# Tuning a minibinder against a bacterial CoA-binding domain-containing protein

Target, a bacterial CoA-binding domain-containing protein: MDKAKIKKILFPRSIAVVGASEDRGKLGYNITENLLKLEFPGEVYLINPKHQEVFGRKSFPTLDSIGTSVDLVLSAVGAEATVEVAKKCAELDIDALVAYAASFREVGQDGSMLERELKAVAQESGLAV

Starting minibinder: MSEEEIEEYLEMFRRSKVIYQALYNSEGGKEDTIISKLYKAFKKALKEVEKDPEKAKEKYEELLDALA

Structure prediction before any mutation:
């Protein structure tokens, strides 16, 4: 793994949360709330295509709508959607992704296929996962 | 190291600790996961650097080498 990309996983200056939500029933609720409560001292971009604000902060509909690159993407969406997030990261030359909410193994055989697809996208693009 | 360099490293460790603390808390404090290990490593590193700020760069390099 490229040392520069590992630095972005370990020491990011900016992050984007895909699937950020203030809805307690959503996968992204806990990570979004905890990040804001702990007051991350770098830049935080919340990504949610359905809402313009999350916890009173601006929400962006897509990763590319932020208008700047980010060091690390946190995916708080399901396994299928996380594969699409990884593809978007590759398109945008974002080097680091944490698949927080995706439970690939819990989806059974379909989850194993999705995990292999995610790793193939990462290998082809140099994305650190 | 200058005071400015020390503060830059402290901010790096603070950022890392907050991200992985947020992830750790969001998993309900699940132990023996890569997230829990990263959170605890950054928490420990931040405490050590706060006690001995002149070692900030050394600690950064140690973590980078250990986790790479």
């Amino acid at each position: 793994m490229d040392k520069a990309k590992i630095k972005k996983i370990l020491f990011p200056r900016s992050i984007a949360v895909v699937g950020a939500s203030e809805d307690r029933g959503k996968l992204g609720y806990n990570i979004t709330e905890n990040l804001l409560k702990l007051e991350f001292p770098g830049e935080v971009y919340l990504i949610n295509p359905k809402h313009q604000e999350v916890f009173g902060r601006k929400s962006f509909p897509t990763l590319d709508s932020i208008g700047t690159s980010v060091d690390l993407v946190l995916s708080a969406v399901g396994a299928e959607a996380t594969v699409e997030v990884a593809k978007k990261c590759a398109e945008l030359d974002i080097d680091a992704l944490v698949a927080y909410a995706a439970s690939f193994r819990e989806v059974g055989q379909d989850g194993s296929m999705l995990e292999r697809e995610l790793k193939a996208v990462a290998q082809e693009s140099g994305l650190a996962v | 190291m200058s005071e400015e360099e020390i503060e830059e490293y402290l901010e790096m460790f603070r950022r890392s600790k907050v991200i992985y603390q947020a992830l750790y808390n969001s998993e309900g404090g699940k132990e023996d996961t890569i997230i829990s290990k990263l959170y605890k490593a950054f928490k420990k590193a931040l405490k050590e650097v706060e006690k001995d700020p002149e070692k900030a760069k050394e600690k950064y390099e140690e973590l980078l080498d250990a986790l790479a």

All structures and binding outcomes described here were computed, not measured.

## 1. Arg15→Tyr/Asn25→Gln

With Arg15→Tyr/Asn25→Gln, the binder was predicted to hold the target less tightly. In the binder's first helix, Arg15 had hydrogen-bonded to the backbone of target Pro12 while lying against Arg13, Phe40 and Pro41. Tyrosine covered the same loops without that bond, and position 25 stayed marginal. The starting design remained the parent sequence, which only an improvement replaced.

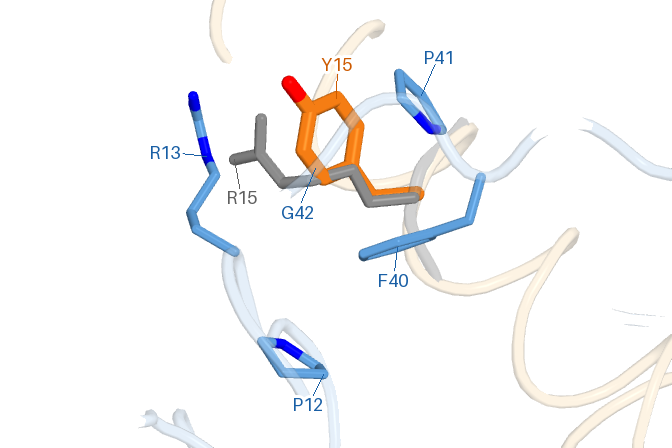
Arg15→Tyr, with the old side chain gray, the new one orange, and target Pro12, Arg13, Phe40, Pro41 and Gly42 blue. These views use one predicted model apiece and draw its polar contacts as dashes; the discussion ignores those that don't recur across predictions.

## 2. Glu11→Tyr/Leu23→Phe

Calculations indicated that Glu11→Tyr/Leu23→Phe disfavored complex formation. Binder Tyr11 gained a hydrogen bond to the backbone of target Pro41, and Phe23 added target Leu74 to leucine's partners, Ile31 and Tyr100. However, the backbone of binder Ser26 lost its bond to Tyr100, perhaps disturbed by the larger ring one turn away.

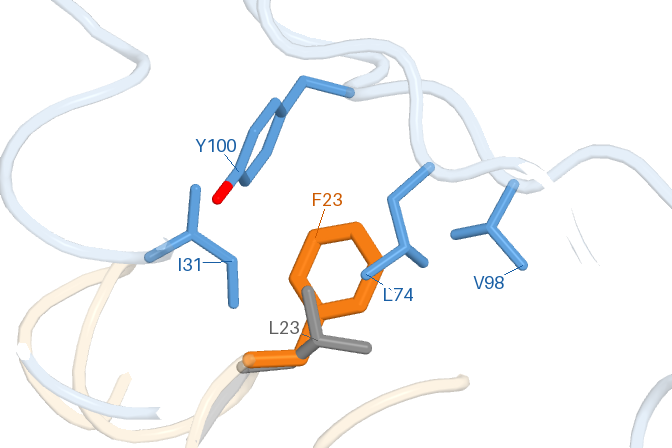
Leu23→Phe beside target Ile31, Leu74, Val98 and Tyr100.

## 3. Leu63→Ser/Leu64→Glu

The Leu63→Ser/Leu64→Glu variant was modelled as a much weaker binder than the parent sequence. In the binder's third helix, Leu64 had rested against target Lys3, Ile6 and Lys7, a helical face that glutamate only grazed. Although Ser63 met target Phe11, giving up two leucines probably removed too much nonpolar surface.

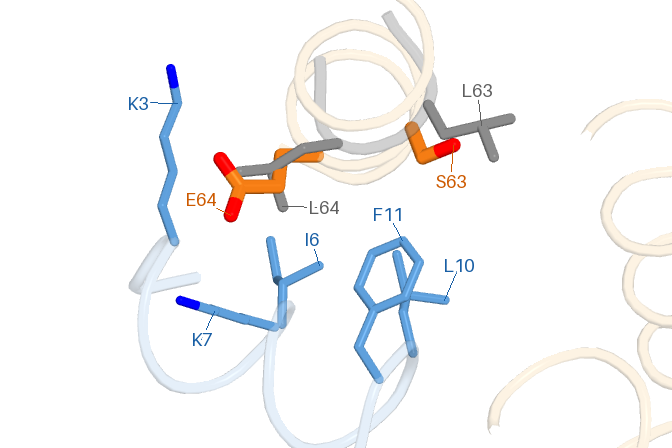
Leu63→Ser/Leu64→Glu near target Lys3, Ile6, Lys7 and Phe11.

## 4. Arg15→Phe/Phe42→Tyr

Swapping in Arg15→Phe/Phe42→Tyr left a far weaker predicted binder. Phe15 kept arginine's loop neighbors but could not hydrogen-bond to target Pro12, and binder Val18 lost target Pro41, as in step 1. A new bond from Tyr42, in the second helix, to the backbone of target Leu10 did not compensate.

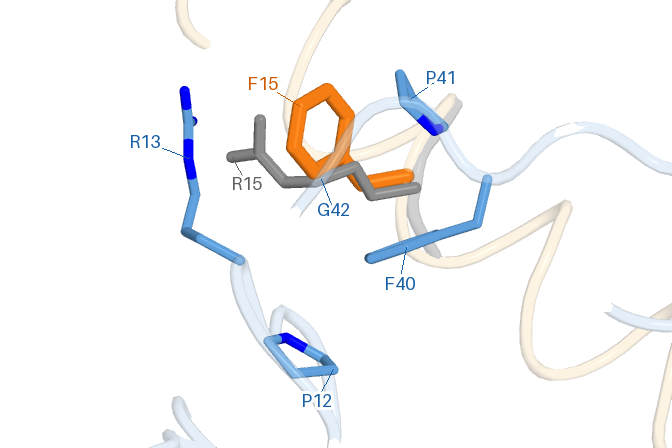
Arg15→Phe among target Pro12, Arg13, Phe40 and Pro41.

## 5. Tyr20→Trp/Tyr60→Glu/Ala68→Gln

Predicted affinity fell after Tyr20→Trp/Tyr60→Glu/Ala68→Gln. Glu60 formed a salt bridge with target Lys7, and Gln68 reached target Lys3 and Ile6. Trp20, though, lost tyrosine's hydrogen bond to the backbone of target Ile9 and made only glancing contact, which may have outweighed those gains.

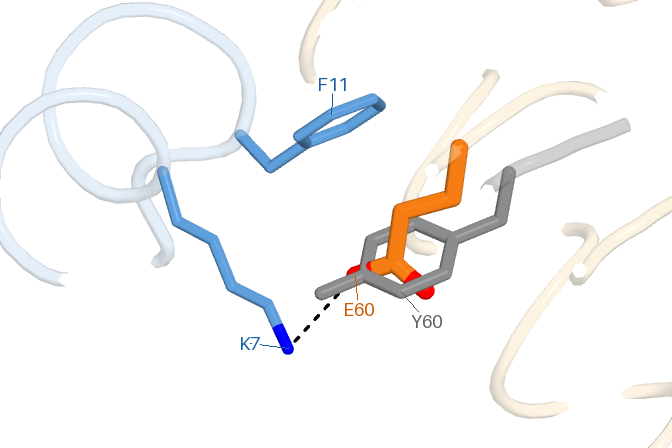
Tyr60→Glu with target Lys7 and Phe11.

## 6. Glu4→Lys/Leu67→Ala

The Glu4→Lys/Leu67→Ala design was computed as likely tighter than the parent sequence. Binder position 4 had no lasting target contact in either form, while Ala67 gave up most of leucine's contact with target Leu10. The contacts did not explain the gain. Both changes entered the parent sequence.

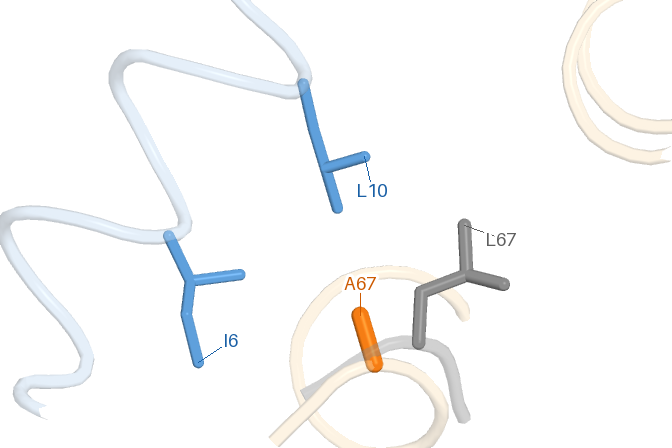
Leu67→Ala opposite target Ile6 and Leu10.

## 7. Arg15→Tyr/Ile19→Thr

With Arg15→Tyr/Ile19→Thr, the binder appeared in the model to bind far less tightly. Binder Ile19 had occupied a hydrophobic patch formed by target Pro12, Ile15 and Phe40, and the smaller, polar threonine no longer reached Phe40. Tyr15 lost both the Pro12 hydrogen bond and contact with target Arg13, so either change could have contributed.

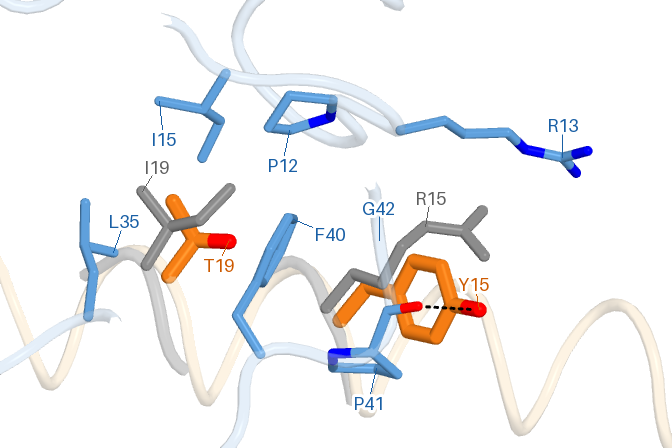
Arg15→Tyr/Ile19→Thr against target Pro12, Arg13, Ile15 and Phe40.

## 8. Arg15→Gln/Leu23→Trp

According to the calculations, Arg15→Gln/Leu23→Trp made complex formation less favorable. Of arginine's target partners, Gln15 retained only Pro41. Trp23 met target Val98 instead of Ile31, and binder Tyr20 lost its hydrogen bond, suggesting that the bulky indole altered how the helix sat.

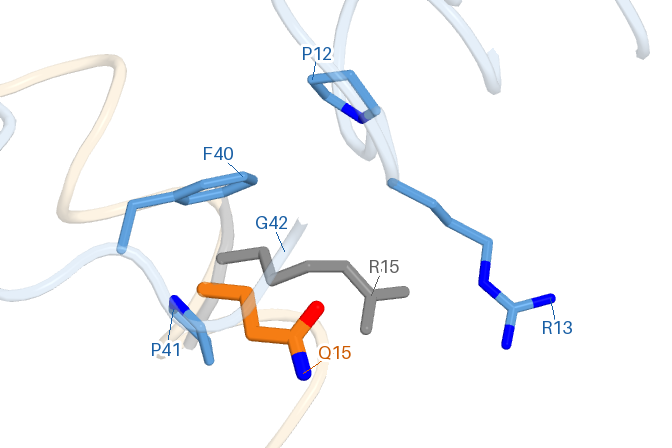
Arg15→Gln near target Pro12, Arg13, Phe40 and Pro41.

## 9. Lys30→Arg/Leu64→Arg

The Lys30→Arg/Leu64→Arg variant was a much weaker predicted binder than the parent sequence. Arg64 abandoned leucine's contacts with target Ile6 and Lys7 and sat beside Lys3. Arg30, in a binder loop, approached target Arg105, where lysine had made no stable contact. Charge repulsion plausibly compounded the loss of hydrophobic contact.

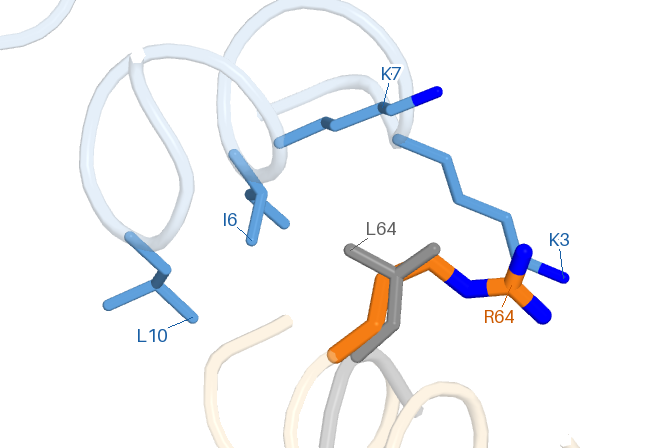
Leu64→Arg facing target Lys3, Ile6, Lys7 and Leu10.

## 10. Tyr20→Glu/Glu27→Trp

Introducing Tyr20→Glu/Glu27→Trp weakened modelled binding. Trp27 spread beyond glutamate's partner, target Tyr100, to Ile31, Ser75, Ala76 and Val98. But Glu20 lost the bond to target Ile9 and found no replacement. A carboxylate probably suited that nonpolar neighborhood poorly, though this step did not isolate it.

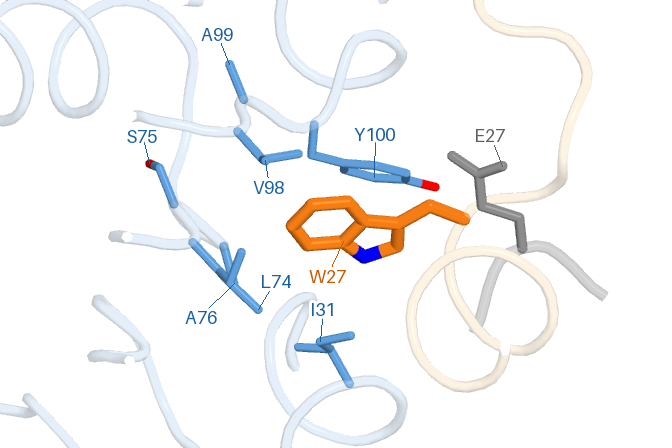
Glu27→Trp among target Ile31, Ser75, Ala76, Val98 and Tyr100.

## 11. Glu11→Asp/Ala67→Ser

Computed affinity was reduced after Glu11→Asp/Ala67→Ser. Before and after, binder position 11 only brushed target Pro41, and position 67 skimmed target Ile6 and Leu10. Binder Met12 lost contact with target Phe11, but otherwise the contacts offered little explanation.

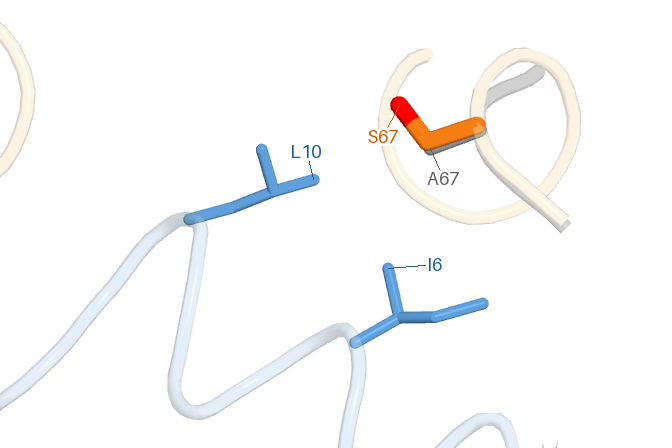
Ala67→Ser beside target Ile6 and Leu10.

## 12. Arg15→Gly/Tyr20→Leu

The Arg15→Gly/Tyr20→Leu design was expected to bind far more loosely than the parent sequence. Glycine left almost nothing against target Phe40 and Pro41, Leu20 found no steady partner, and the hydrogen bonds to target Pro12 and Ile9 both disappeared. Glycine's flexibility may also have destabilized the binder's first helix.

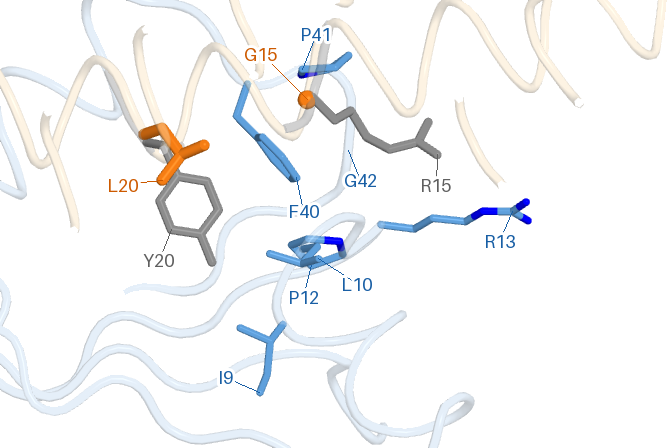
Arg15→Gly/Tyr20→Leu with target Ile9, Pro12, Phe40 and Pro41.

## 13. Ile19→Leu/Leu64→Ile

With Ile19→Leu/Leu64→Ile, the binder was predicted to bind more tightly. Leu19 kept the same target partners, Pro12, Ile15 and Phe40. Ile64 retained target Lys7 and exchanged Ile6 for Lys3 and Phe11. Both changes preserved size and hydrophobicity while moving a branch point, so a better fit of shapes was a plausible cause. They were carried forward together.

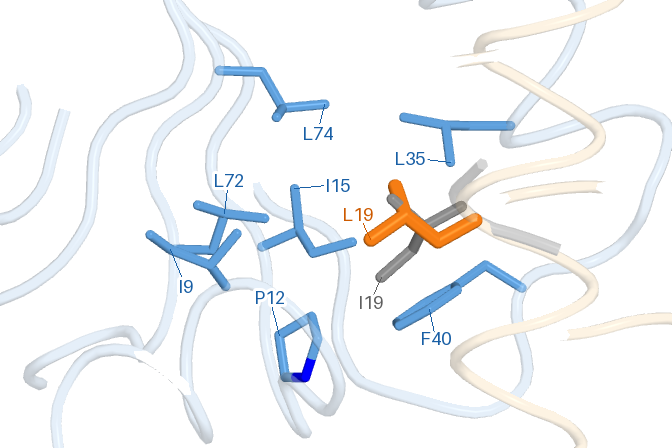
Ile19→Leu amid target Pro12, Ile15, Leu35 and Phe40.

## 14. Phe13→Leu/Ala68→Glu

Calculations suggested that Phe13→Leu/Ala68→Glu worked against complex formation. The binder's terminal residue, already touching target Lys3, gained a salt bridge to it, but exposed ion pairs often add little. Leu13 still met target Phe11, though without an aromatic ring, and binder Leu23 lost target Ile31. Either loss may have mattered.

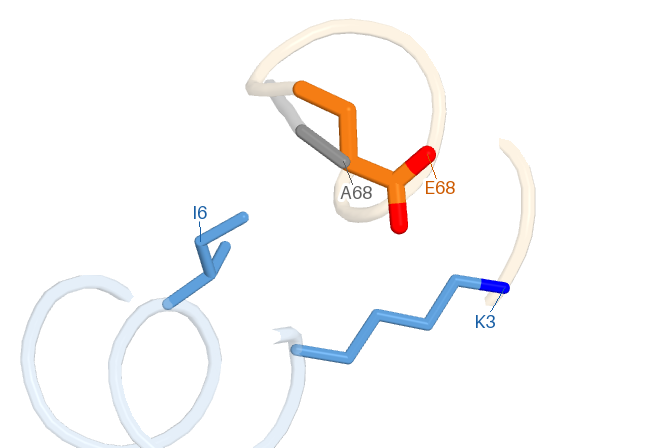
Ala68→Glu next to target Lys3 and Ile6.

## 15. Ser36→Gly/Tyr60→Glu

The Ser36→Gly/Tyr60→Glu variant was about equal to the parent sequence in predicted binding. Binder position 36 stayed out of the interface. Glu60 kept target Phe11 and replaced tyrosine's packing against Lys7 with a salt bridge, possibly an even trade. Neither change was kept.

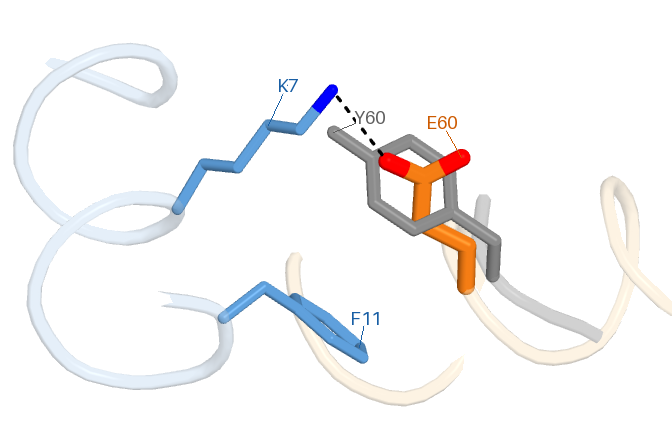
Tyr60→Glu alongside target Lys7 and Phe11.

## 16. Met12→Tyr/Lys17→Arg/Tyr20→Phe

Swapping in Met12→Tyr/Lys17→Arg/Tyr20→Phe gave a stronger predicted binder. Tyr12 lay against target Phe11 and Arg13, where methionine had only grazed Phe11, while position 17 remained uninvolved. Lacking a hydroxyl, Phe20 gave up the bond to target Ile9 and settled against Leu10 and Phe104. Binder Arg15 also lost its bond to target Pro12, so neither bond was indispensable. Added aromatic contact may have outweighed them, and all three changes joined the parent sequence.

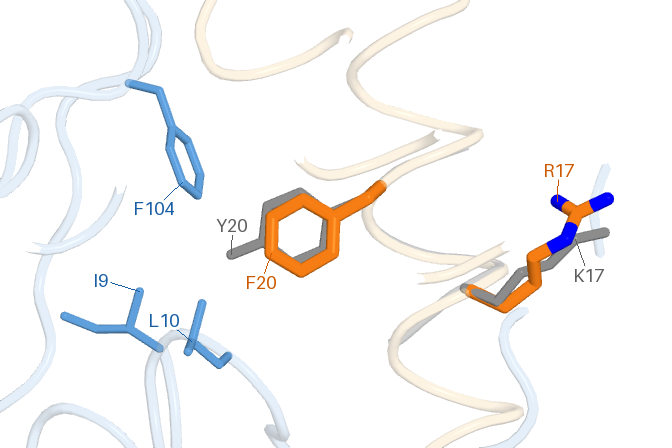
Lys17→Arg/Tyr20→Phe, with the old binder laid onto the new pose, and target Ile9, Leu10 and Phe104.

## 17. Arg15→Asn/Val18→Ser

Modelled affinity dropped sharply after Arg15→Asn/Val18→Ser. Asn15 hydrogen-bonded to the backbones of target Pro12 and Gly42 but no longer reached Arg13. Ser18 kept target Phe40 while losing valine's contacts with Leu38 and Pro41. Covering this surface seemed to matter more than adding hydrogen bonds.

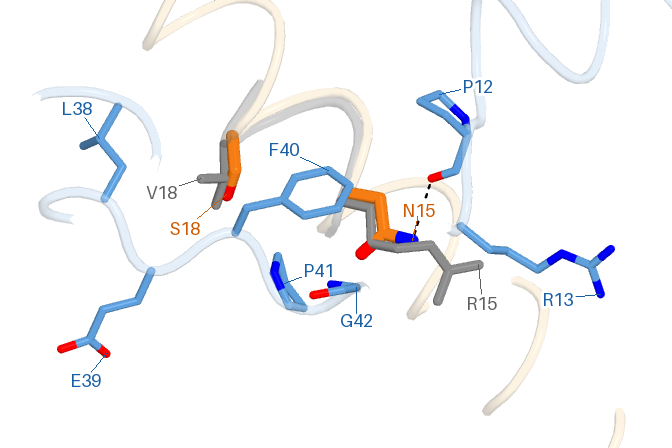
Arg15→Asn/Val18→Ser near target Pro12, Arg13, Leu38, Phe40, Pro41 and Gly42.

## 18. Ser26→Met/Phe42→Tyr

The Ser26→Met/Phe42→Tyr design was computed as likely far looser than the parent sequence. Binder Ser26 had hydrogen-bonded to the backbones of target Asn30 and Ile31, to Asn34 and, through its own backbone, to Tyr100. Methionine lost that whole network. Tyr42 again bonded to target Leu10, but it had also accompanied the large drop in step 4 and may have shared the blame.

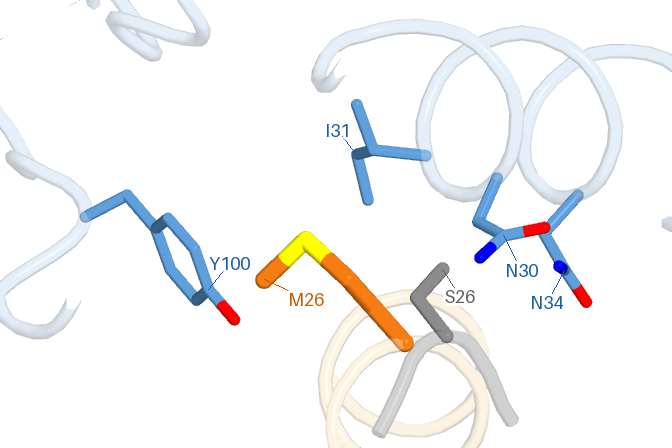
Ser26→Met among target Asn30, Ile31, Asn34 and Tyr100.

## 19. Val18→Ile/Leu19→Ala/Lys37→Ile

With Val18→Ile/Leu19→Ala/Lys37→Ile, the binder was predicted to bind less tightly. Ile18 kept valine's partners, and position 37 lost only a faint contact with target Ala122. Ala19 still touched target Phe40 but fell short of Pro12 and Ile15, making an underfilled hydrophobic patch the likeliest cause. The changes were discarded.

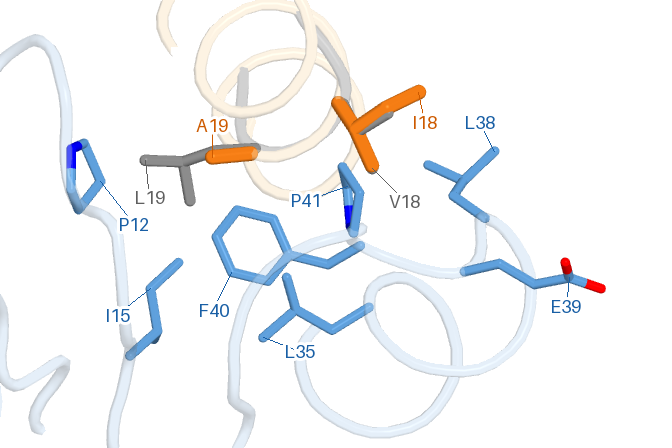
Val18→Ile/Leu19→Ala against target Pro12, Ile15, Leu38, Phe40 and Pro41.

## What the predictions favor

The best design came from step 16 and carried Glu4→Lys/Met12→Tyr/Lys17→Arg/Ile19→Leu/Tyr20→Phe/Leu64→Ile/Leu67→Ala. It was predicted to bind far better than the starting design, with a confidently modelled interface.

Final sequence: MSEKEIEEYLEYFRRSRVLFQALYNSEGGKEDTIISKLYKAFKKALKEVEKDPEKAKEKYEELIDAAA

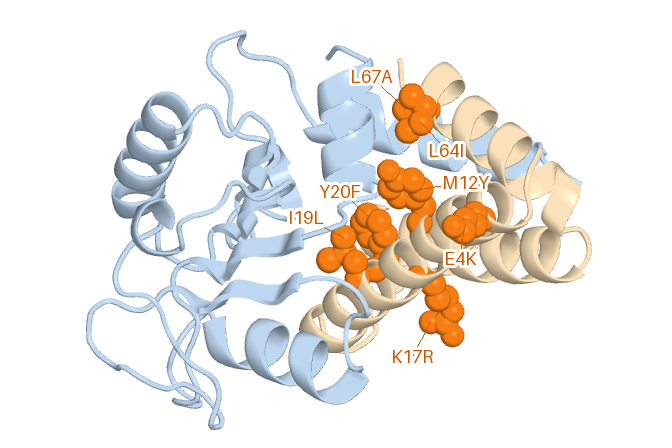
The final complex, with the target pale blue, the binder pale orange and side chains that differ from the start as orange spheres.

The predictions favored a largely hydrophobic interface led by the binder's first helix. Val18 and Leu19 covered the patch around target Pro12, Ile15 and Phe40, and Leu23 met target Ile31 and Tyr100. Aromatic residues at binder positions 12, 13, 20 and 42 gathered around target Leu10 and Phe11. In the third helix, position 64 fared best with a branched nonpolar side chain against target Lys3, Ile6 and Lys7.

Two polar binder residues also appeared worth keeping: the long Arg15, spanning the target's loops, and the small Ser26, with its hydrogen-bond network. Every variant that replaced either had weaker predicted binding.

The predictions disfavored charged residues at binder positions 20 and 64, smaller side chains at 18 and 19, large rings at 23, and tyrosine at 42. Because changes always came in groups, these preferences remained inferences. Across the steps, new hydrogen bonds or salt bridges were no guarantee of better predicted binding, particularly when nonpolar contact was lost along the way.